Mutating a nanobody against a Vibrio DUF2057 protein

The target was a DUF2057 family protein from the Vibrio harveyi group, possibly a single domain of it.

Target sequence: MQLSLKVAMALSVLASTNLYAATTLVVPEDVKLLAVNMEKPKLEGGLFSDEKTIEIPDGTNQIVFKYQPEFEINDNIKNVYGDVIIAKFDVKNEELKFELPEFKTYRQAETNISPLKWQLLDSKGQPIDSC

The site spanned strand and loop residues around target positions 99 to 102 and 117 to 119. The binder, a nanobody, met it through its third complementarity-determining loop, CDR3.

Starting binder: QVQLQESGGGLVQPGGSLRLSCAASGFTVSDYAMGWFRQAPGKEREFVAASSSGGSSTNYADSVKGRFTISTDNAKNTVYLQMNSLNSGDTAVYYCAASKDGAWRFVGEKMYDYWGQGTQVTVSS

Computed backbone of the complex, before any changes:
Amino acid sequence: MQLSLKVAMALSVLASTNLYAATTLVVPEDVKLLAVNMEKPKLEGGLFSDEKTIEIPDGTNQIVFKYQPEFEINDNIKNVYGDVIIAKFDVKNEELKFELPEFKTYRQAETNISPLKWQLLDSKGQPIDSC
Amino acid sequence: QVQLQESGGGLVQPGGSLRLSCAASGFTVSDYAMGWFRQAPGKEREFVAASSSGGSSTNYADSVKGRFTISTDNAKNTVYLQMNSLNSGDTAVYYCAASKDGAWRFVGEKMYDYWGQGTQVTVSS
């Protein structure tokens, strides 16, 4: 039967690793996050669902994503699809957000989405190094 | 080719105001996202303000929000930075930048394709 108090605290420590280690990646609706560290990501939704989040480990991470903004043309929804991007970065205890081009029109996106200019920003709005 | 030329820098006392201008040639400012950056001595260049293509949306660094205003004059093809309530922390070379990709609110330097030469702003008592 019973876990000792020390074992119960060890289980609590495992649960509390999220308190220490988590870097948060904010994923906009127009970004499809395909992989985090070669695994399928589990996104956490906010009430409004425009942006989702995922907790990732501190340190070196690799993500795979594509940018796919939507445009309404004559009551139809059309996407412009960017290339699949593989990115590596090394951060600790941060909230990361994408900085992405915001195209005004479908034509502008078609012309300019590739190669994609993008960055990750930290919680202070400063760019981080990513490959 | 695309050129950006800043002007309007100078020496100002704390609490004073300056308006920087960025005259653009080779493109129409309303078609590009426009930004201002600054670099203080011994520091990395940092984001100050940006305006979306067409000018409908703006973004500001926290350190300047409420004191600085980015705006455009499409007839003169010129972007402005109105700087009010200046303090010593605002002393820097100020750079105008443009992004052809239609992006706005860009904070990162690599998102901008074209850069001006810079104009010095010095705030001293």

All structures and binding outcomes here were computed, not measured. Numbering runs sequentially along each chain, without an antibody scheme, and every mutation was in the binder.

The first variant changed G to N at position 108 and K to N at position 110. The glycine backbone had hydrogen-bonded to target E99, and the lysine had rested against target Q119. The pair seemed to leave predicted affinity lower. No reliable pose emerged, so contacts could not explain the loss, and the starting design was kept.

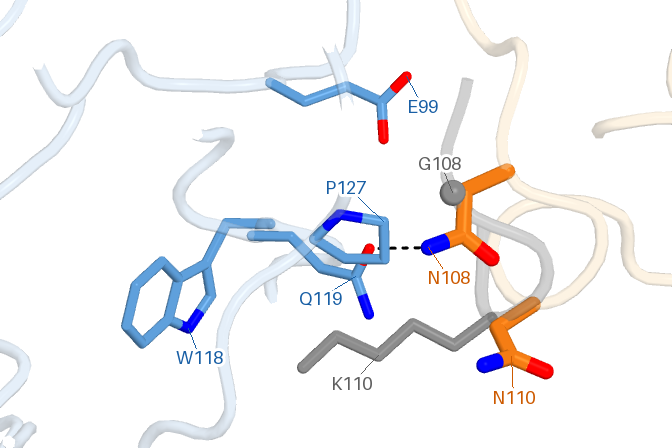
G to N at position 108 and K to N at position 110 near target E99 and Q119, with old side chains gray, new ones orange and target residues blue. Dashes in these pictures mark polar contacts in a single prediction; only those that persist from model to model count as bonds in the text.

Next came G to R at position 102 and R to N at position 105, where the old residues had only grazed target E102 and E99, respectively. Carrying both, the binder was impaired in predicted binding. Its placement was uncertain, and neither mutation could be singled out as the cause.

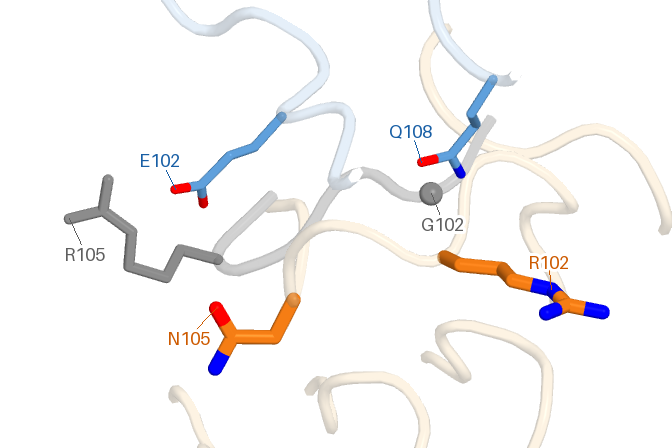
G to R at position 102 and R to N at position 105, with target E102 and Q108.

Another variant combined S to G at position 53, in CDR2, with F to L at position 106. The serine had brushed target K104, and the phenylalanine had lain against target E99, L100 and P101. These mutations improved predicted binding and were carried forward. Binder G53 remained peripheral, while L106 made a backbone hydrogen bond to target E99. Binder K100 gained a backbone bond to target Q108, and binder D101 engaged the target's E102 backbone and F103. A smaller side chain may have let CDR3 settle differently, though neither mutation was tested alone.

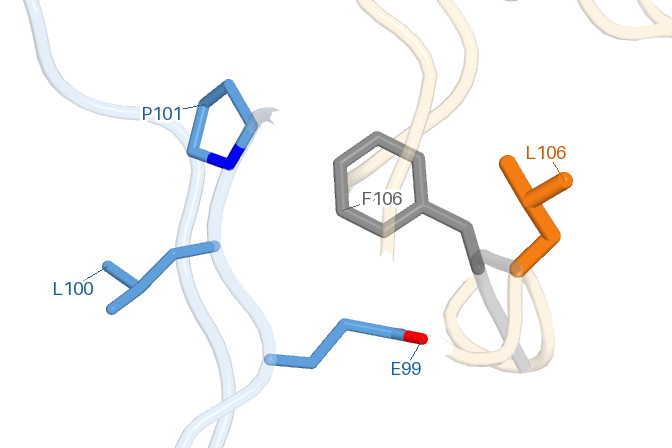
F to L at position 106, with target E99, L100 and P101.

K to Y at position 100 was then paired with A to Y at position 103. The lysine backbone had bonded to target Q108, and the alanine had sat against target E99. The result: modelled binding deteriorated sharply versus the best design so far. There was no dependable pose, perhaps because two large rings crowded the loop.

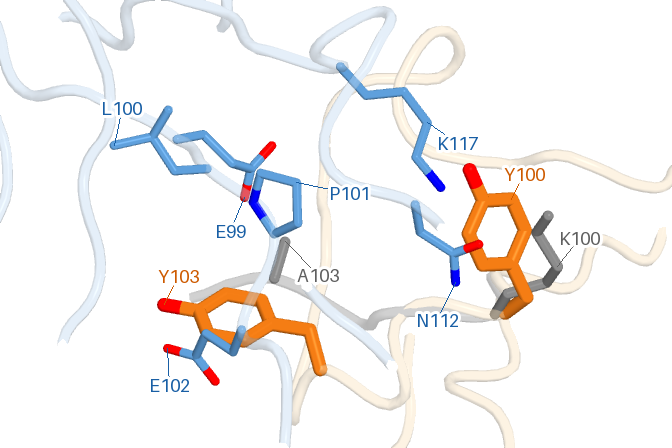
K to Y at position 100 and A to Y at position 103, overlaid on the earlier pose near target E99 to E102.

The next mutations were G to Y at position 102 and V to W at position 107. The glycine had skimmed target L100 to E102, and the valine had nestled against target L121 and P127. Together they made the nanobody a much looser binder in the prediction. It could not be placed confidently, and added bulk was a plausible cause.

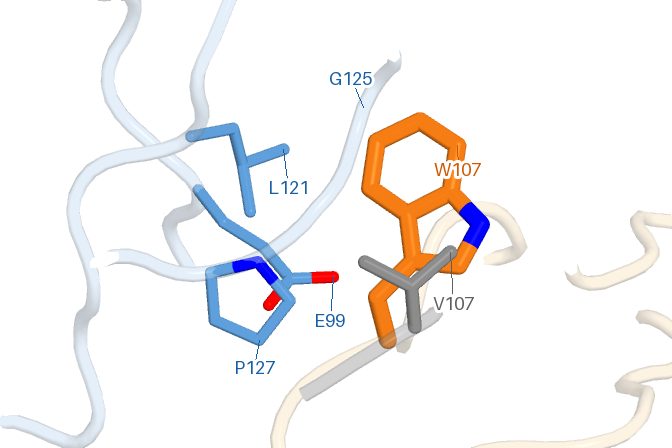
V to W at position 107, with target E99, L121, G125 and P127.

D to K at position 31, in CDR1, came with D to Q at position 113. The first aspartate had lightly touched target K104, and the second had formed a salt bridge with target K117. Following these mutations, the binder was expected to bind far more weakly. No convincing pose was found. Removing negative charges beside two target lysines probably cost electrostatic attraction.

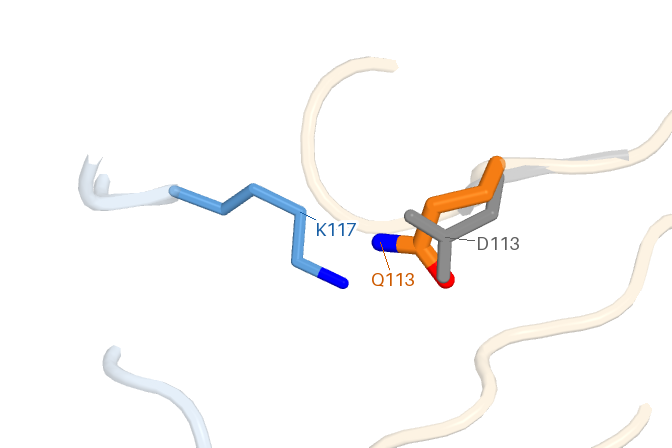
D to Q at position 113, overlaid on the earlier pose beside target K117.

A single mutation followed, W to K at position 104. In the best design so far, this tryptophan lay against target K97 and L121. The change appeared to leave computed affinity higher, and it was kept. The new lysine only grazed target L100 and E102, so contacts explained little, although a positive charge may have suited this glutamate-bearing stretch.

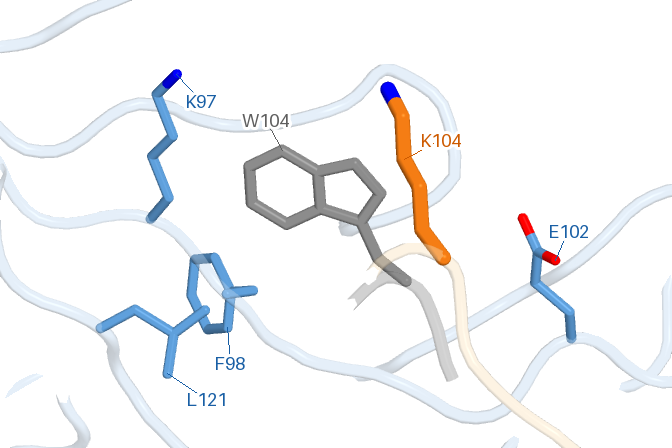
W to K at position 104, with target K97, F98, E102 and L121.

K to Q at position 110 replaced a lysine that leaned on target Q119. With glutamine there, the binder was greatly impaired in predicted binding. The new residue hydrogen-bonded to target Q119, but binder E109 lost its backbone bond to the same partner. That exchange may have been unfavorable, though it hardly explained so large a loss.

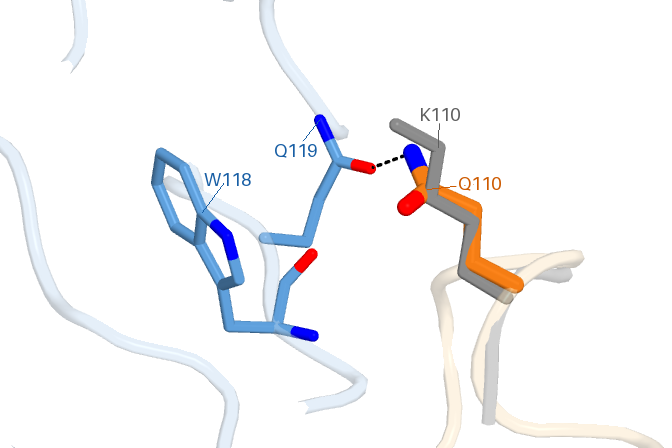
K to Q at position 110, with target W118 and Q119.

D to L at position 31 was tried with K to Q at position 100. The old residues had made backbone hydrogen bonds to target K104 and Q108, respectively. The pair severely weakened modelled binding and left no trustworthy pose. Backbone bonds need no particular side chain, so altered charge or loop shape may have been responsible.

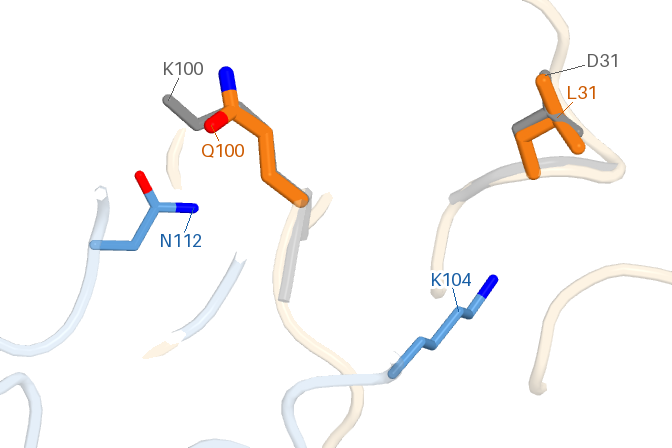
D to L at position 31 and K to Q at position 100, overlaid on the earlier pose with target K104 and N112.

One variant joined D to T at position 101, A to L at position 103 and K to L at position 110. The aspartate had hydrogen-bonded to target E102, Q108 and N112, touched target F103 and formed a salt bridge with target K117. The alanine had met target E99, and the lysine target Q119. The outcome: predicted binding improved over the best design so far, and all three were retained.

Binder T101 now sat against target P101 and F103, while binder L103 made only glancing contact. Binder L110 touched target Q119 and P127 and made a backbone bond to the former. Binder K104 gained a salt bridge to target D30, packing against target Y67 and a backbone bond to target E99. These gains may have outweighed the lost polar contacts, which included backbone bonds from binder D31 and E109, but no single mutation could be credited.

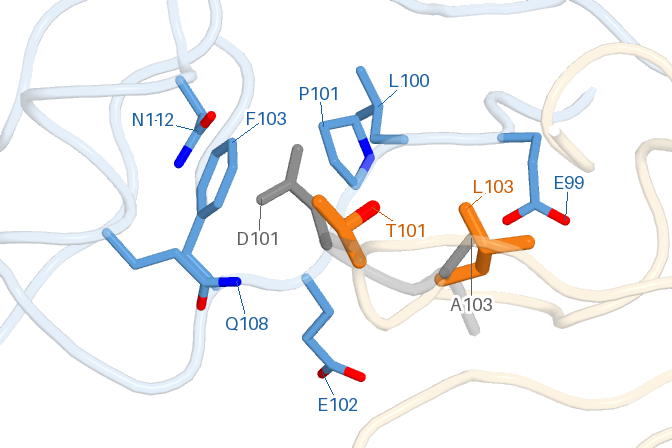
D to T at position 101 and A to L at position 103, with target E99 to F103, Q108 and N112.

T to R at position 101 and G to K at position 102 came next. The threonine had contacted target P101 and F103, and the glycine had paired backbones with target E102. The mutations likely made a far looser binder, by the prediction. No pose was reliable, possibly because long cationic side chains fitted poorly where the backbones approached.

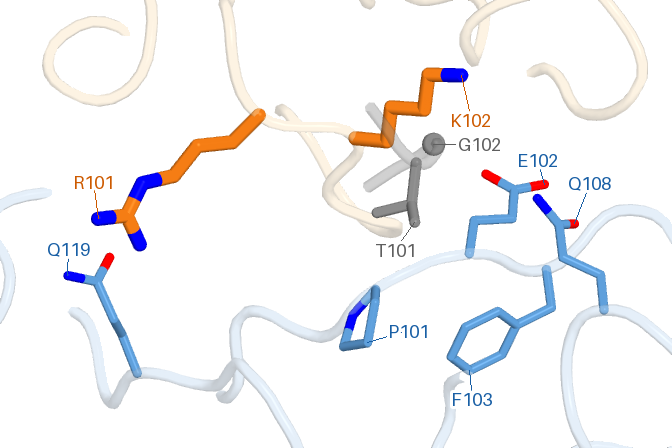
T to R at position 101 and G to K at position 102, with target P101, E102 and F103.

L to F at position 103 accompanied K to I at position 104. The leucine had skimmed target E99 to E102, while the lysine had engaged target D30, Y67, E99 and L100. After these mutations, the binder was predicted to bind much more weakly. Its position was unresolved. Isoleucine cannot form a salt bridge, which offered one explanation, but the added ring could also have interfered.

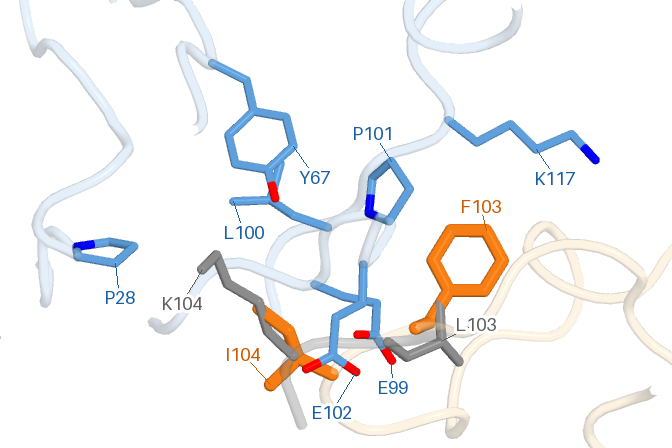
L to F at position 103 and K to I at position 104, with target P28, Y67 and E99 to E102.

R to H at position 105 was combined with V to S at position 107. The arginine had formed a salt bridge with target E51 and bonded to target F98 and E99, but lay against the like charge of target K97. The valine had touched target L121 and G125, its backbone bonding to target E99. The pair seemed to raise predicted affinity and was carried forward.

Binder H105 kept the hydrogen bonds and fitted against target K97, E99 and L121. Binder S107 kept its backbone bond and added a hydrogen bond to the target's G125 backbone. Binder E109 regained its bond to target Q119, although binder L110 and M111 lost some packing. Reduced repulsion and a well-placed hydroxyl may both have helped.

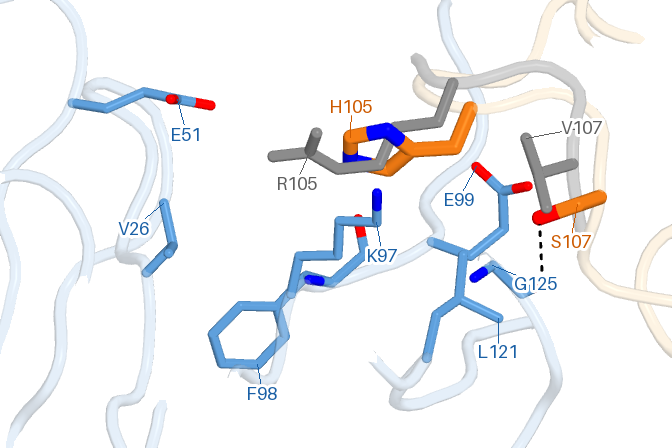
R to H at position 105 and V to S at position 107, with target E51, K97, F98, E99, L121 and G125.

D to S at position 31 was then tested with G to L at position 102. The aspartate had brushed target K104, and the glycine had bonded to the target's E102 backbone. The result: computed binding fell steeply versus the best design so far. Binder S31 had no stable contact, while L102 kept the backbone bond and touched target K104. These contacts did not explain the loss, which might have reflected the missing charge or reduced flexibility.

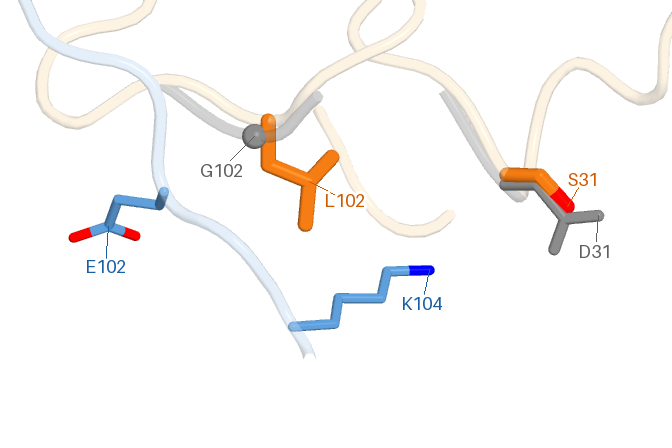
D to S at position 31 and G to L at position 102, with target E102 and K104.

S to T at position 107 altered a serine that bonded to target E99 and G125. The binder was predicted to be neither appreciably tighter nor looser, so serine stayed. Threonine preserved both bonds, and binder L110 gained a backbone bond to target K117. The shared hydroxyl probably accounted for the similar behavior.

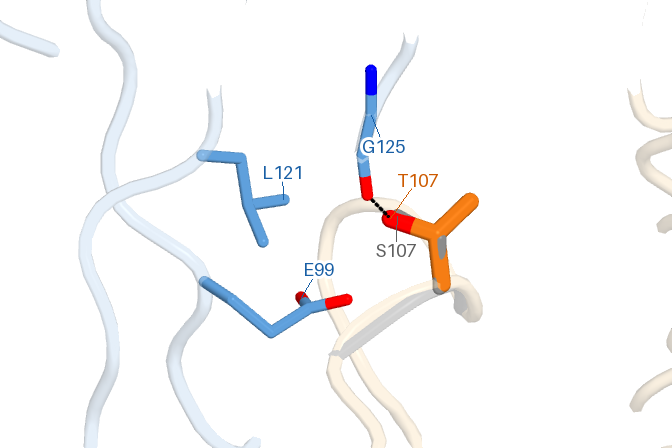
S to T at position 107, with target E99, L121 and G125.

The overall best design carried G53, T101, L103, K104, H105, L106, S107 and L110. It had a confidently modelled interface and far better predicted binding than the start.

Final binder: QVQLQESGGGLVQPGGSLRLSCAASGFTVSDYAMGWFRQAPGKEREFVAASSGGGSSTNYADSVKGRFTISTDNAKNTVYLQMNSLNSGDTAVYYCAASKTGLKHLSGELMYDYWGQGTQVTVSS

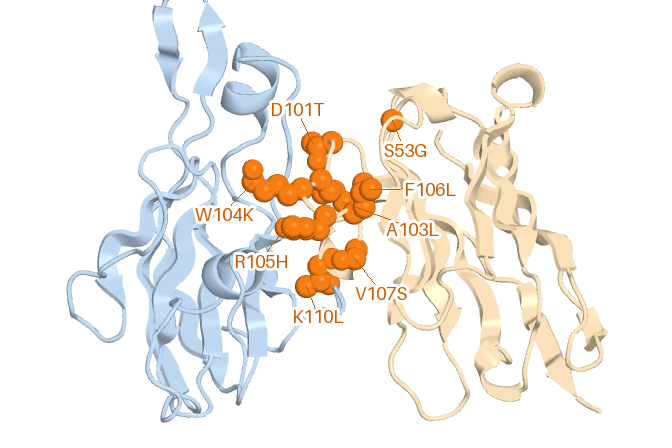
The final complex, with the target pale blue, the binder pale orange and side chains that differ from the start as orange spheres.

The predictions favored a CDR3 whose backbone, from positions 104 to 108, hydrogen-bonded to target E99. Among binder side chains, they favored lysine at 104 reaching target D30, histidine at 105 beside target K97, and a small hydroxyl-bearing residue at 107 facing target G125. Binder T101, L110 and M111 supplied packing, and binder D113 paired with target K117. Several of these preferences rested on combined mutations or contacts alone.

The predictions argued against glutamine at binder position 110. With less certainty, because those mutations came in pairs, they also disfavored replacing binder G102, D31, K100 or D113, and placing aromatic rings at binder positions 103 or 107.